# Substitutions in a nanobody against a Terriglobia plasmid stabilization protein

The starting design is a 120-residue nanobody modelled against a plasmid stabilization system protein from Terriglobia. Its three CDR loops lie across a largely helical surface, with CDR3 reaching a neighboring strand.

Target sequence: MKIEFLPRAEGDIIRQFRYYLVEQEAPMTAMRFREAVIESVKHLQPHPPIGSLFPGSIPGLRSWPVKGFEMIRIYYFEAPGCLRVVRVLHGKREVRRILKWEE

Starting nanobody: QVQLQESGGGLVQAGGSLRLSCAASGSISRILDMGWYRQAPGKQRELLASIIGDGSIYYADSVKDRFTISRDNAKNTVYLQINSLKPEDTAVYYCNSGIRLRDGNLEPYWGQGTQVTVSS

The two are predicted to dock like this:
């Protein structure tokens, strides 16, 4: 099964990585975050339905916490032969705001 | 798949400078981060400098005043200018390519390393 990060998910990950590495000057945390995202997505890859269904306007959207960074969640859906990561977001408030705008 | 090749190491006297190059076999414009590390005998590998996908730059405090990282996306190359070298900078210097998210490439890559030896 192929893994695809959509452009907005890529941007989310870049911003969070920069926050740890540059703004917080925490290189160990930044590298752990990068590794945790990778491990979490690889964990989902054989078992996409283990993530919680996220009710909203995107059918089949699920979420899964980033291991070790549980306030940050991976939002994804399964497409034929592919797991597509849509967003990687911090906090539930941000997610609800985004869903309202995208209705 | 990106392959990395470091060059520019060698023997230099204290106070000297070297420019290290890391040539990538493919595009580097969409990689989350690229960085330079070093490892001296008996020590842990140490992050020196990193360029993030948005162009932001990090330097470790130990090298902030003496080292400069840059990249040339057209040549798929990352550079590390290392100035005012001291014997304690003697190490193998490694280039690391982070993950390439748009391709689903989830494994970081390491170069083979280039030796820097600083004599007093």
């Amino acid at each position: 099964m192929k893994i695809e990060f959509l452009p907005r998910a890529e941007g989310d990950i870049i911003r969070q990585f920069r926050y740890y590495l540059v703004e917080q000057e925490a290189p160990m945390t930044a590298m752990r975050f990068r590794e945790a995202v990778i491990e979490s997505v690889k964990h989902l890859q054989p078992h996409p339905p283990i993530g919680s269904l996220f009710p909203g306007s995107i059918p089949g959207l699920r979420s899964w916490p980033v291991k070790g960074f549980e306030m940050i969640r991976i939002y994804y859906f399964e497409a034929p032969g592919c797991l597509r990561v849509v967003r990687v977001l911090h906090g539930k408030r941000e997610v609800r705001r985004i869903l309202k705008w995208e209705e | 798949q990106v392959q990395l090749q470091e060059s520019g190491g060698g023997l230099v006297q204290a106070g000297g400078s070297l420019r290290l190059s890391c040539a990538a076999s493919g595009s580097i414009s969409r990689i989350l981060d690229m960085g330079w590390y070093r490892q001296a005998p008996g020590k842990q590998r140490e992050l020196l400098a990193s360029i993030i996908g948005d162009g932001s730059i990090y330097y470790a405090d130990s090298v902030k005043d003496r080292f400069t990282i840059s990249r040339d996306n057209a040549k798929n190359t990352v550079y590390l200018q290392i100035n005012s070298l001291k014997p304690e900078d003697t190490a193998v210097y490694y280039c690391n390519s982070g993950i390439r998210l748009r391709d689903g490439n989830l494994e970081p890559y390491w170069g083979q390393g280039t030796q820097v030896t600083v004599s007093s």

Residues are numbered sequentially along each chain, not by an antibody scheme. All structures and binding effects described here are inferred by computation, not observed in experiments.

In CDR1, Leu32 rests against the target's Ile13, Ile14, Phe17 and Arg34, while Asp33 forms a salt bridge with that arginine. In CDR2, Ile52 and Tyr58 cover a stretch running from target Phe17 to Pro27, and Asp54 pairs with target Arg18. CDR3 places Ile99, Leu101 and Leu106 against a surface that includes the target's Phe5, Ile13 and Ile38.

Each variant makes one substitution in the baseline, the best design up to that point, and is compared with it.

## CDR2 and CDR3 along the target's helices

Taken on its own, Asp54Trp in CDR2 is predicted to disfavor binding strongly. The aspartate touches target Ile14 and pairs with Arg18, whereas the tryptophan finds no lasting partner. The nanobody shifts, gaining framework contacts but pulling its Leu32 away from the target's Ile13, Phe17 and Arg34. The large ring may not fit the original pose. The baseline is unchanged.

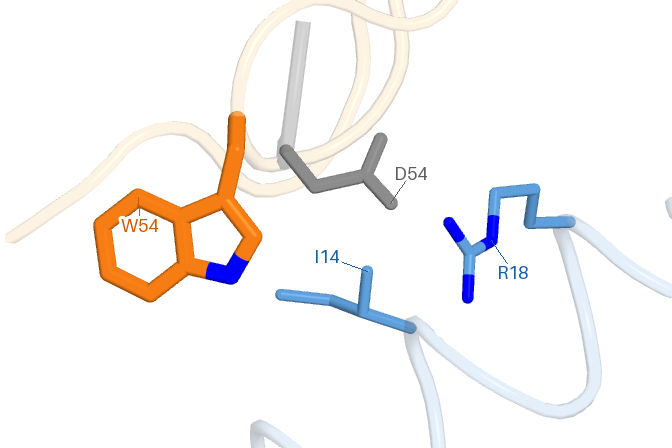
Asp54Trp beside target Ile14 and Arg18, with the old side chain in gray, the new one in orange and target residues in blue. In every panel, a dashed line is a polar contact in that particular model; the text follows the consensus of the predictions, so the two can differ.

When Arg100Ile is introduced in CDR3, the modelled complex is tighter. The arginine has no consistent contact, but isoleucine settles against target Phe5 and Glu10. A compact hydrocarbon side chain plausibly suits the aromatic ring better than a long, charged one. Elsewhere, the binder's Arg30 reaches target Glu10 and its Asn96 hydrogen-bonds to target Arg34, although its Leu32 loses contacts. This variant becomes the baseline.

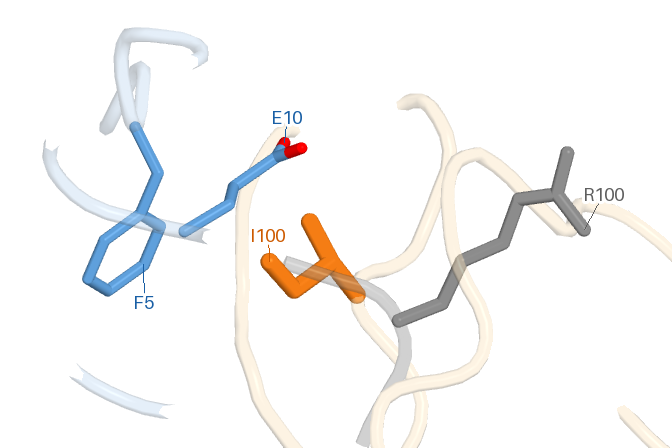
Arg100Ile with target Phe5 and Glu10.

Introducing Ser56Asp into CDR2 lowers the binder's predicted affinity. Serine lies against target Arg18, and aspartate keeps that contact while adding a salt bridge, so the contacts alone do not explain the loss. The binder's Asp54 already pairs with this arginine, and another negative charge nearby may cost more in repulsion and lost hydration than it returns. Ser56 stays.

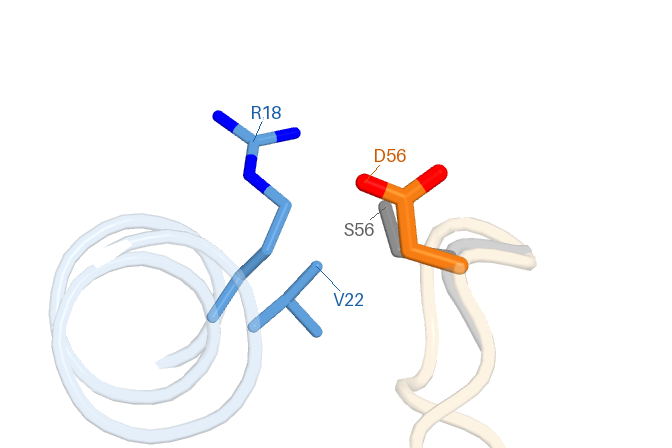
Ser56Asp with target Arg18 and Val22.

By itself, Asn96Tyr at the base of CDR3 is computed to disfavor binding heavily. Asparagine hydrogen-bonds to target Arg34, while tyrosine leans on target Met31 instead. The binder's Leu32 regains contact with Arg34, but the new packing seems a poor exchange for a small, well-placed polar group. The baseline keeps Asn96.

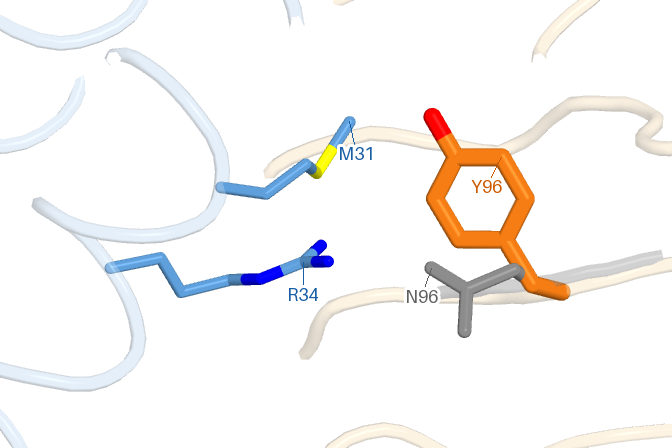
Asn96Tyr with target Met31 and Arg34.

With Ser50Glu in CDR2, the predicted complex is much weaker. Serine only grazes target Leu21, whereas glutamate extends among the target's Phe17, Leu21 and Met31. These nonpolar neighbors offer a carboxylate nothing to replace the water it sheds, which probably explains why more contact does not help. The substitution is discarded.

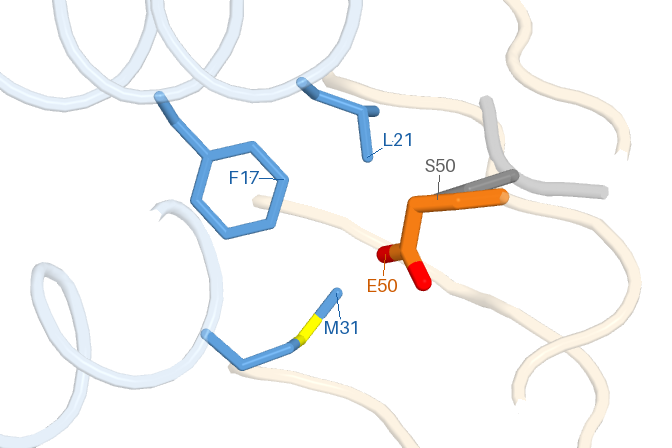
Ser50Glu with target Phe17, Leu21 and Met31.

## Around the target's Arg34 and Glu35

Introducing Pro108Ser into CDR3 raises the predicted affinity. Proline rests against target Ile38, while serine donates a hydrogen bond to target Glu35. The binder also gains framework contacts, from Tyr37 to target Met31 and from Leu47 to target Pro27, and a backbone hydrogen bond from Gly104 to target Phe5, though its Arg30 loses packing against Glu10. Both the hydroxyl and a less constrained backbone may contribute. Ser108 joins Ile100 in the baseline.

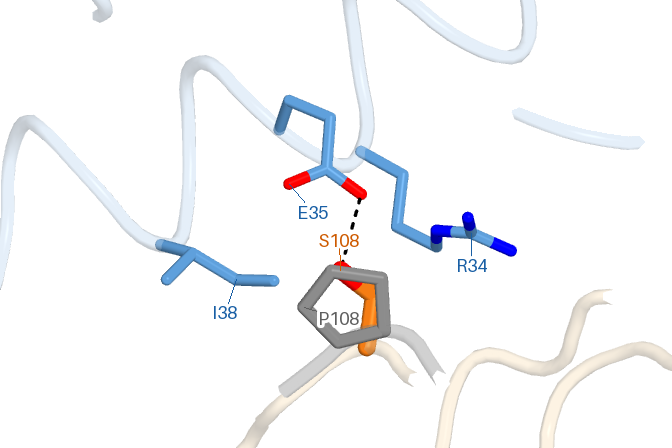
Pro108Ser with target Arg34, Glu35 and Ile38.

Taken alone, Asp33Leu in CDR1 is expected to disfavor binding sharply. Leucine touches target Phe17 and Arg34 just as aspartate does, but cannot form the salt bridge. Although the binder's Ser108 picks up a hydrogen bond to Arg34, its Gly104 and Asn105 lose backbone bonds to target Phe5 and Ile3. The result suggests that this position needs charge as well as shape. Asp33 is retained.

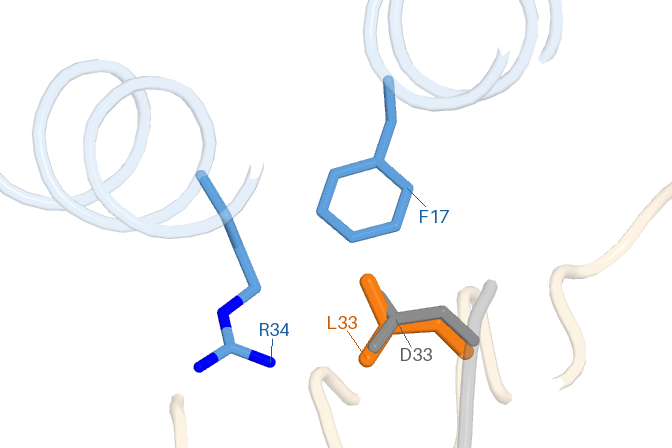
Asp33Leu with target Phe17 and Arg34.

When Gly98Ala is made in CDR3, the computed complex is tighter. Glycine scarcely reaches target Arg34, and alanine's methyl group now sits against it, probably filling a small gap while steadying the loop. The binder's Asn105 gains a hydrogen bond to target Gln45. The backbone bonds to target Ile3 and Phe5 disappear here too, so they seem dispensable. Ala98 is carried forward with Ile100 and Ser108.

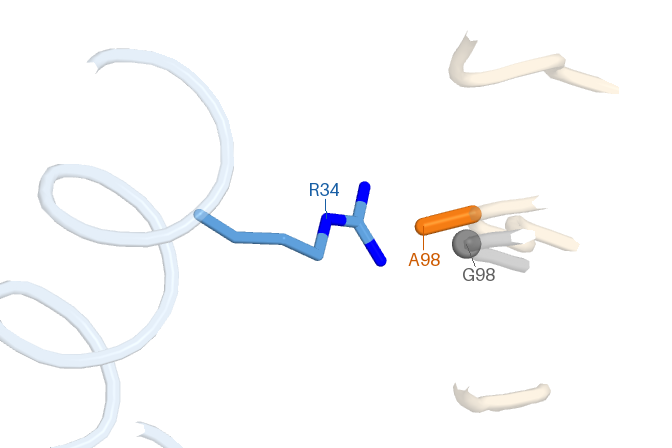
Gly98Ala with target Arg34.

## CDR1 and CDR2 from the target's Glu10 to Pro27

Introducing Ile52Phe into CDR2 leaves predicted affinity about the same. Isoleucine contacts the target's Phe17, Arg18 and Leu21, and phenylalanine trades Leu21 for Ile14. The binder's Arg30 and Leu32 gain contacts, while its Asp33 leaves Phe17 and its Asp54 loses the salt bridge to Arg18. Either hydrophobic side chain seems acceptable, with gains and losses roughly cancelling. The baseline keeps Ile52.

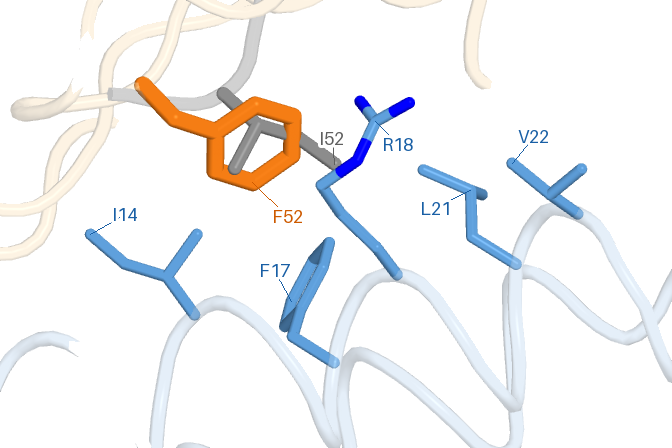
Ile52Phe with target Ile14, Phe17, Arg18, Leu21 and Val22.

On its own, Arg30Ile in CDR1 appears binding-neutral in the model. A salt bridge with target Glu10 gives way to simple packing against the same residue. The ion pair may be worth little once competition from water is considered. Arg30 stays.

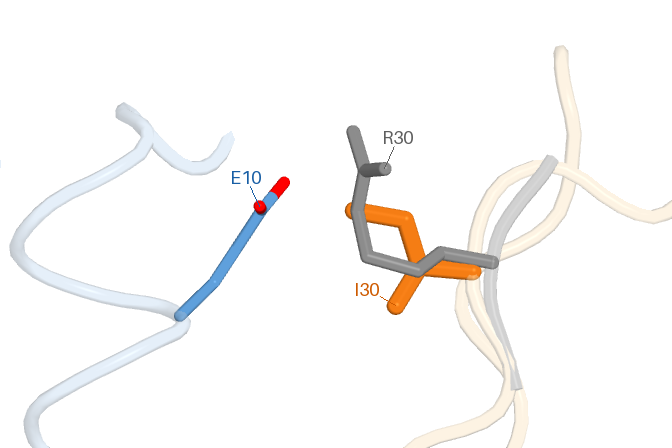
Arg30Ile with target Glu10.

When Tyr58Ile is introduced in CDR2, the predicted complex is weaker. Tyrosine lies against target Leu21 and Pro27, while isoleucine meets target Arg18 and Val22. Despite some new contacts elsewhere, the binder's Asp33 and Ile52 both lose touch with target Phe17, and Asp33 also loses packing against Arg34. The broad ring may help seat the whole nanobody. Tyr58 remains.

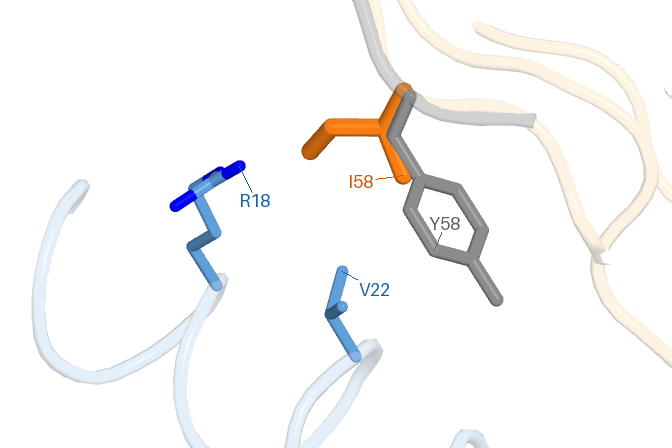
Tyr58Ile with target Arg18 and Val22, the old binder superimposed on the new pose.

## Polar positions in CDR2 and CDR3

Introducing Glu107Val into CDR3 keeps the computed affinity roughly level. Glutamate forms a salt bridge with target Lys42, whereas valine only brushes target Ile38. This charge pair therefore seems to contribute little overall. The baseline is unchanged.

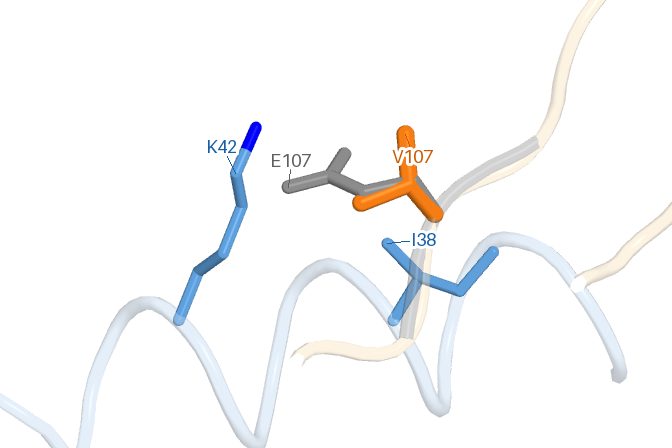
Glu107Val with target Ile38 and Lys42.

Taken on its own, Ser56Lys in CDR2 is predicted to be about binding-neutral. Lysine lies against target Arg18 as serine does, and the binder's Asp54 gains packing against that arginine. A flexible lysine can perhaps hold its charge clear of Arg18, and unlike aspartate it would not repel Asp54. Ser56 is kept.

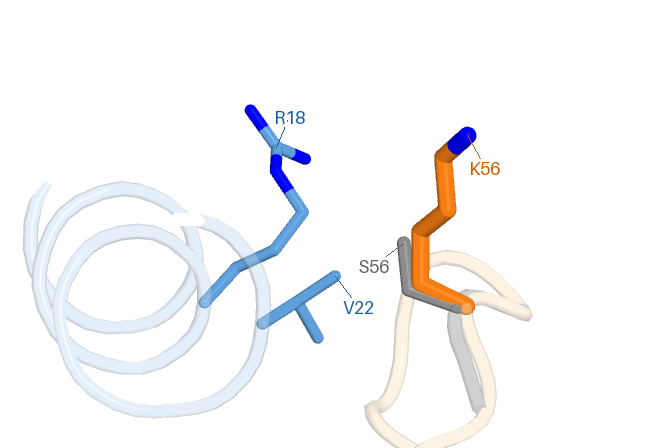
Ser56Lys with target Arg18 and Val22.

With Asp54Ala in CDR2, the modelled complex is about as tight as before. Alanine gives up both the contact with target Ile14 and the salt bridge to Arg18, while the binder's Leu32 gains contact with target Glu10. Although the baseline has since changed, this suggests that tryptophan's earlier penalty comes from bulk more than from lost charge. Asp54 stays.

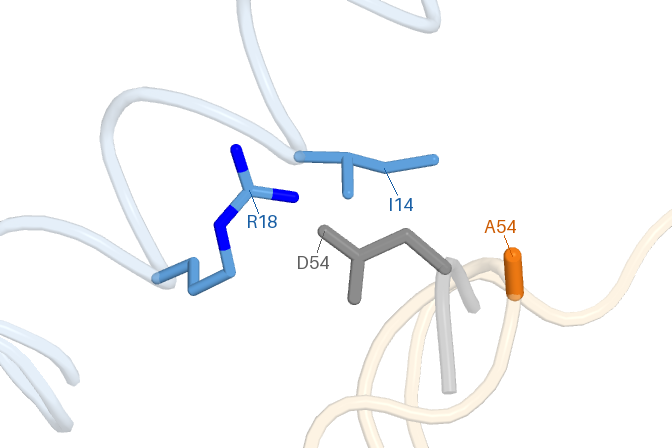
Asp54Ala with target Ile14 and Arg18.

Introducing Ser97Arg into CDR3 reduces the expected affinity. Both side chains make only glancing contact with target Arg34. The binder's Leu32 gains contact with target Glu10, but its Asp33 loses packing against Arg34. A large positive side chain may disturb the arrangement around that arginine, though the contacts give only weak evidence. The substitution is dropped.

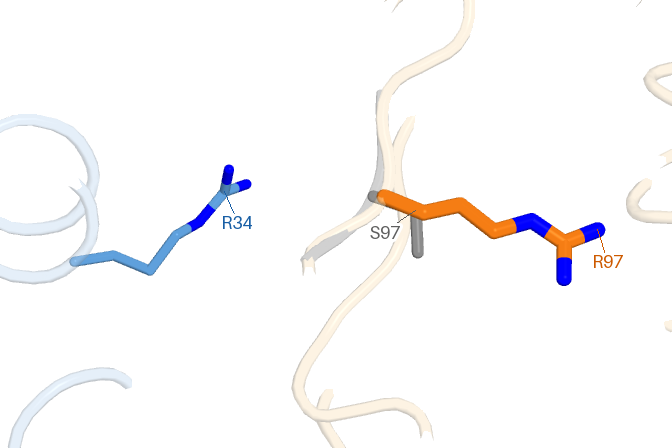
Ser97Arg with target Arg34.

By itself, Asp54Ser in CDR2 is computed to have little effect on binding. Like alanine, serine keeps neither the contact with target Ile14 nor the pairing with Arg18, supporting the idea that a small residue suffices here. The baseline again keeps Asp54.

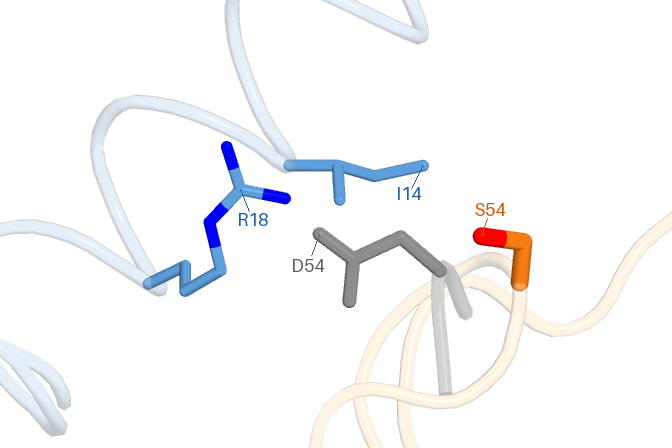
Asp54Ser with target Ile14 and Arg18.

When Asn105Asp is introduced in CDR3, the predicted complex is essentially no different. The hydrogen bond to target Gln45 is lost, leaving only faint contact with Gln45 and Ile3. Water may satisfy these polar groups about as well as they satisfy each other. Asn105 remains.

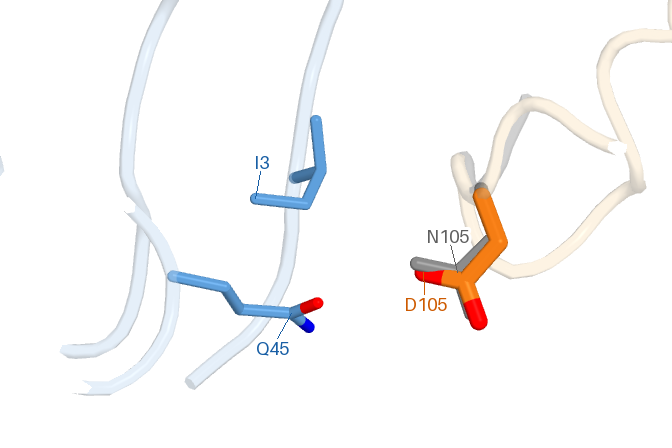
Asn105Asp with target Ile3 and Gln45.

Introducing Tyr58Arg into CDR2 lowers the modelled affinity. Arginine keeps contact with target Leu21 and reaches Glu25, but leaves Pro27. Both replacements tried here lose the proline contact, which points to the value of an aromatic ring spanning Leu21 and Pro27. Tyr58 is retained.

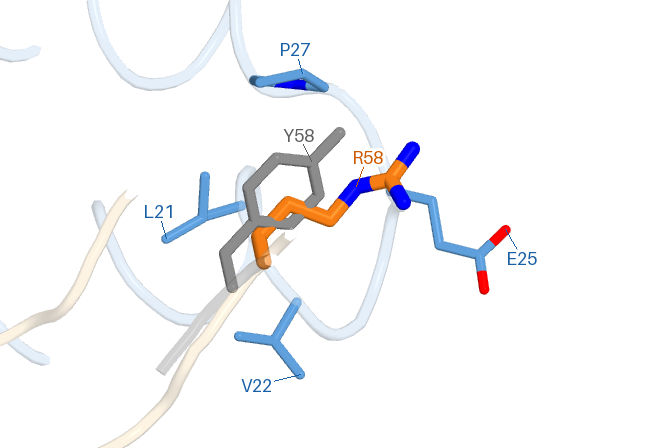
Tyr58Arg with target Leu21, Val22, Glu25 and Pro27.

Taken alone, Asp103Ser in CDR3 appears binding-neutral by prediction. Aspartate just skims target Ile3, and serine does likewise with Lys2 and Ile3, while the binder's Leu47 gains contact with target Met31. Position 103 seems too peripheral for this change to matter. The baseline stands.

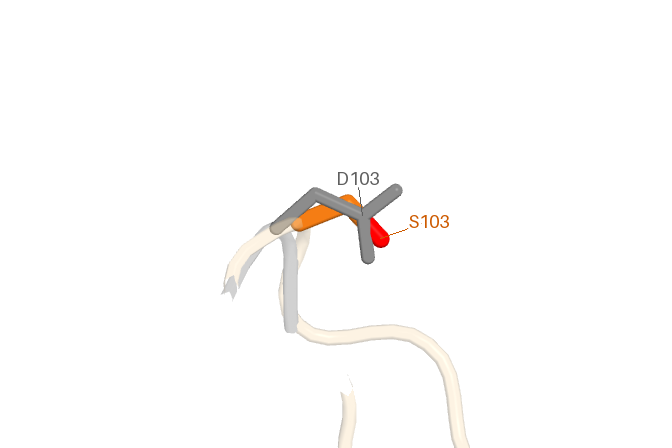
Asp103Ser, with no target residue near enough to be drawn.

## The assembled interface

The best design overall carries Gly98Ala, Arg100Ile and Pro108Ser, all in CDR3. It is predicted to bind far better than the starting nanobody, and its interface is modelled with confidence.

Final nanobody: QVQLQESGGGLVQAGGSLRLSCAASGSISRILDMGWYRQAPGKQRELLASIIGDGSIYYADSVKDRFTISRDNAKNTVYLQINSLKPEDTAVYYCNSAIILRDGNLESYWGQGTQVTVSS

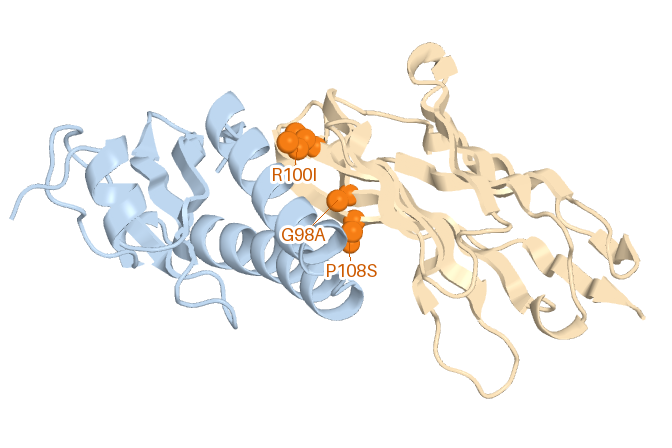
The final complex, with the target in pale blue, the binder in pale orange and side chains that differ from the start as orange spheres.

## What this target wants from a binder

The predictions favor a close fit around target Arg34, with a negative charge at binder position 33, a small hydrogen-bonding residue at 96 and a methyl group at 98. On either side they favor hydrophobic cover: isoleucine at binder position 100 against target Phe5, isoleucine or phenylalanine at 52 against Phe17, and tyrosine at 58 across Leu21 and Pro27. At binder position 108 they prefer serine, which can bond to target Glu35, over proline.

The salt bridges from binder positions 30, 54 and 107 and the hydrogen bond from 105 each appear individually expendable. The predictions argue against bulky rings at binder positions 54 and 96, a charge among nonpolar neighbors at 50, an added aspartate at 56 and an arginine at 97. Above all, they favor chemistry that matches each patch of the target, since added contacts alone do not reliably improve modelled binding.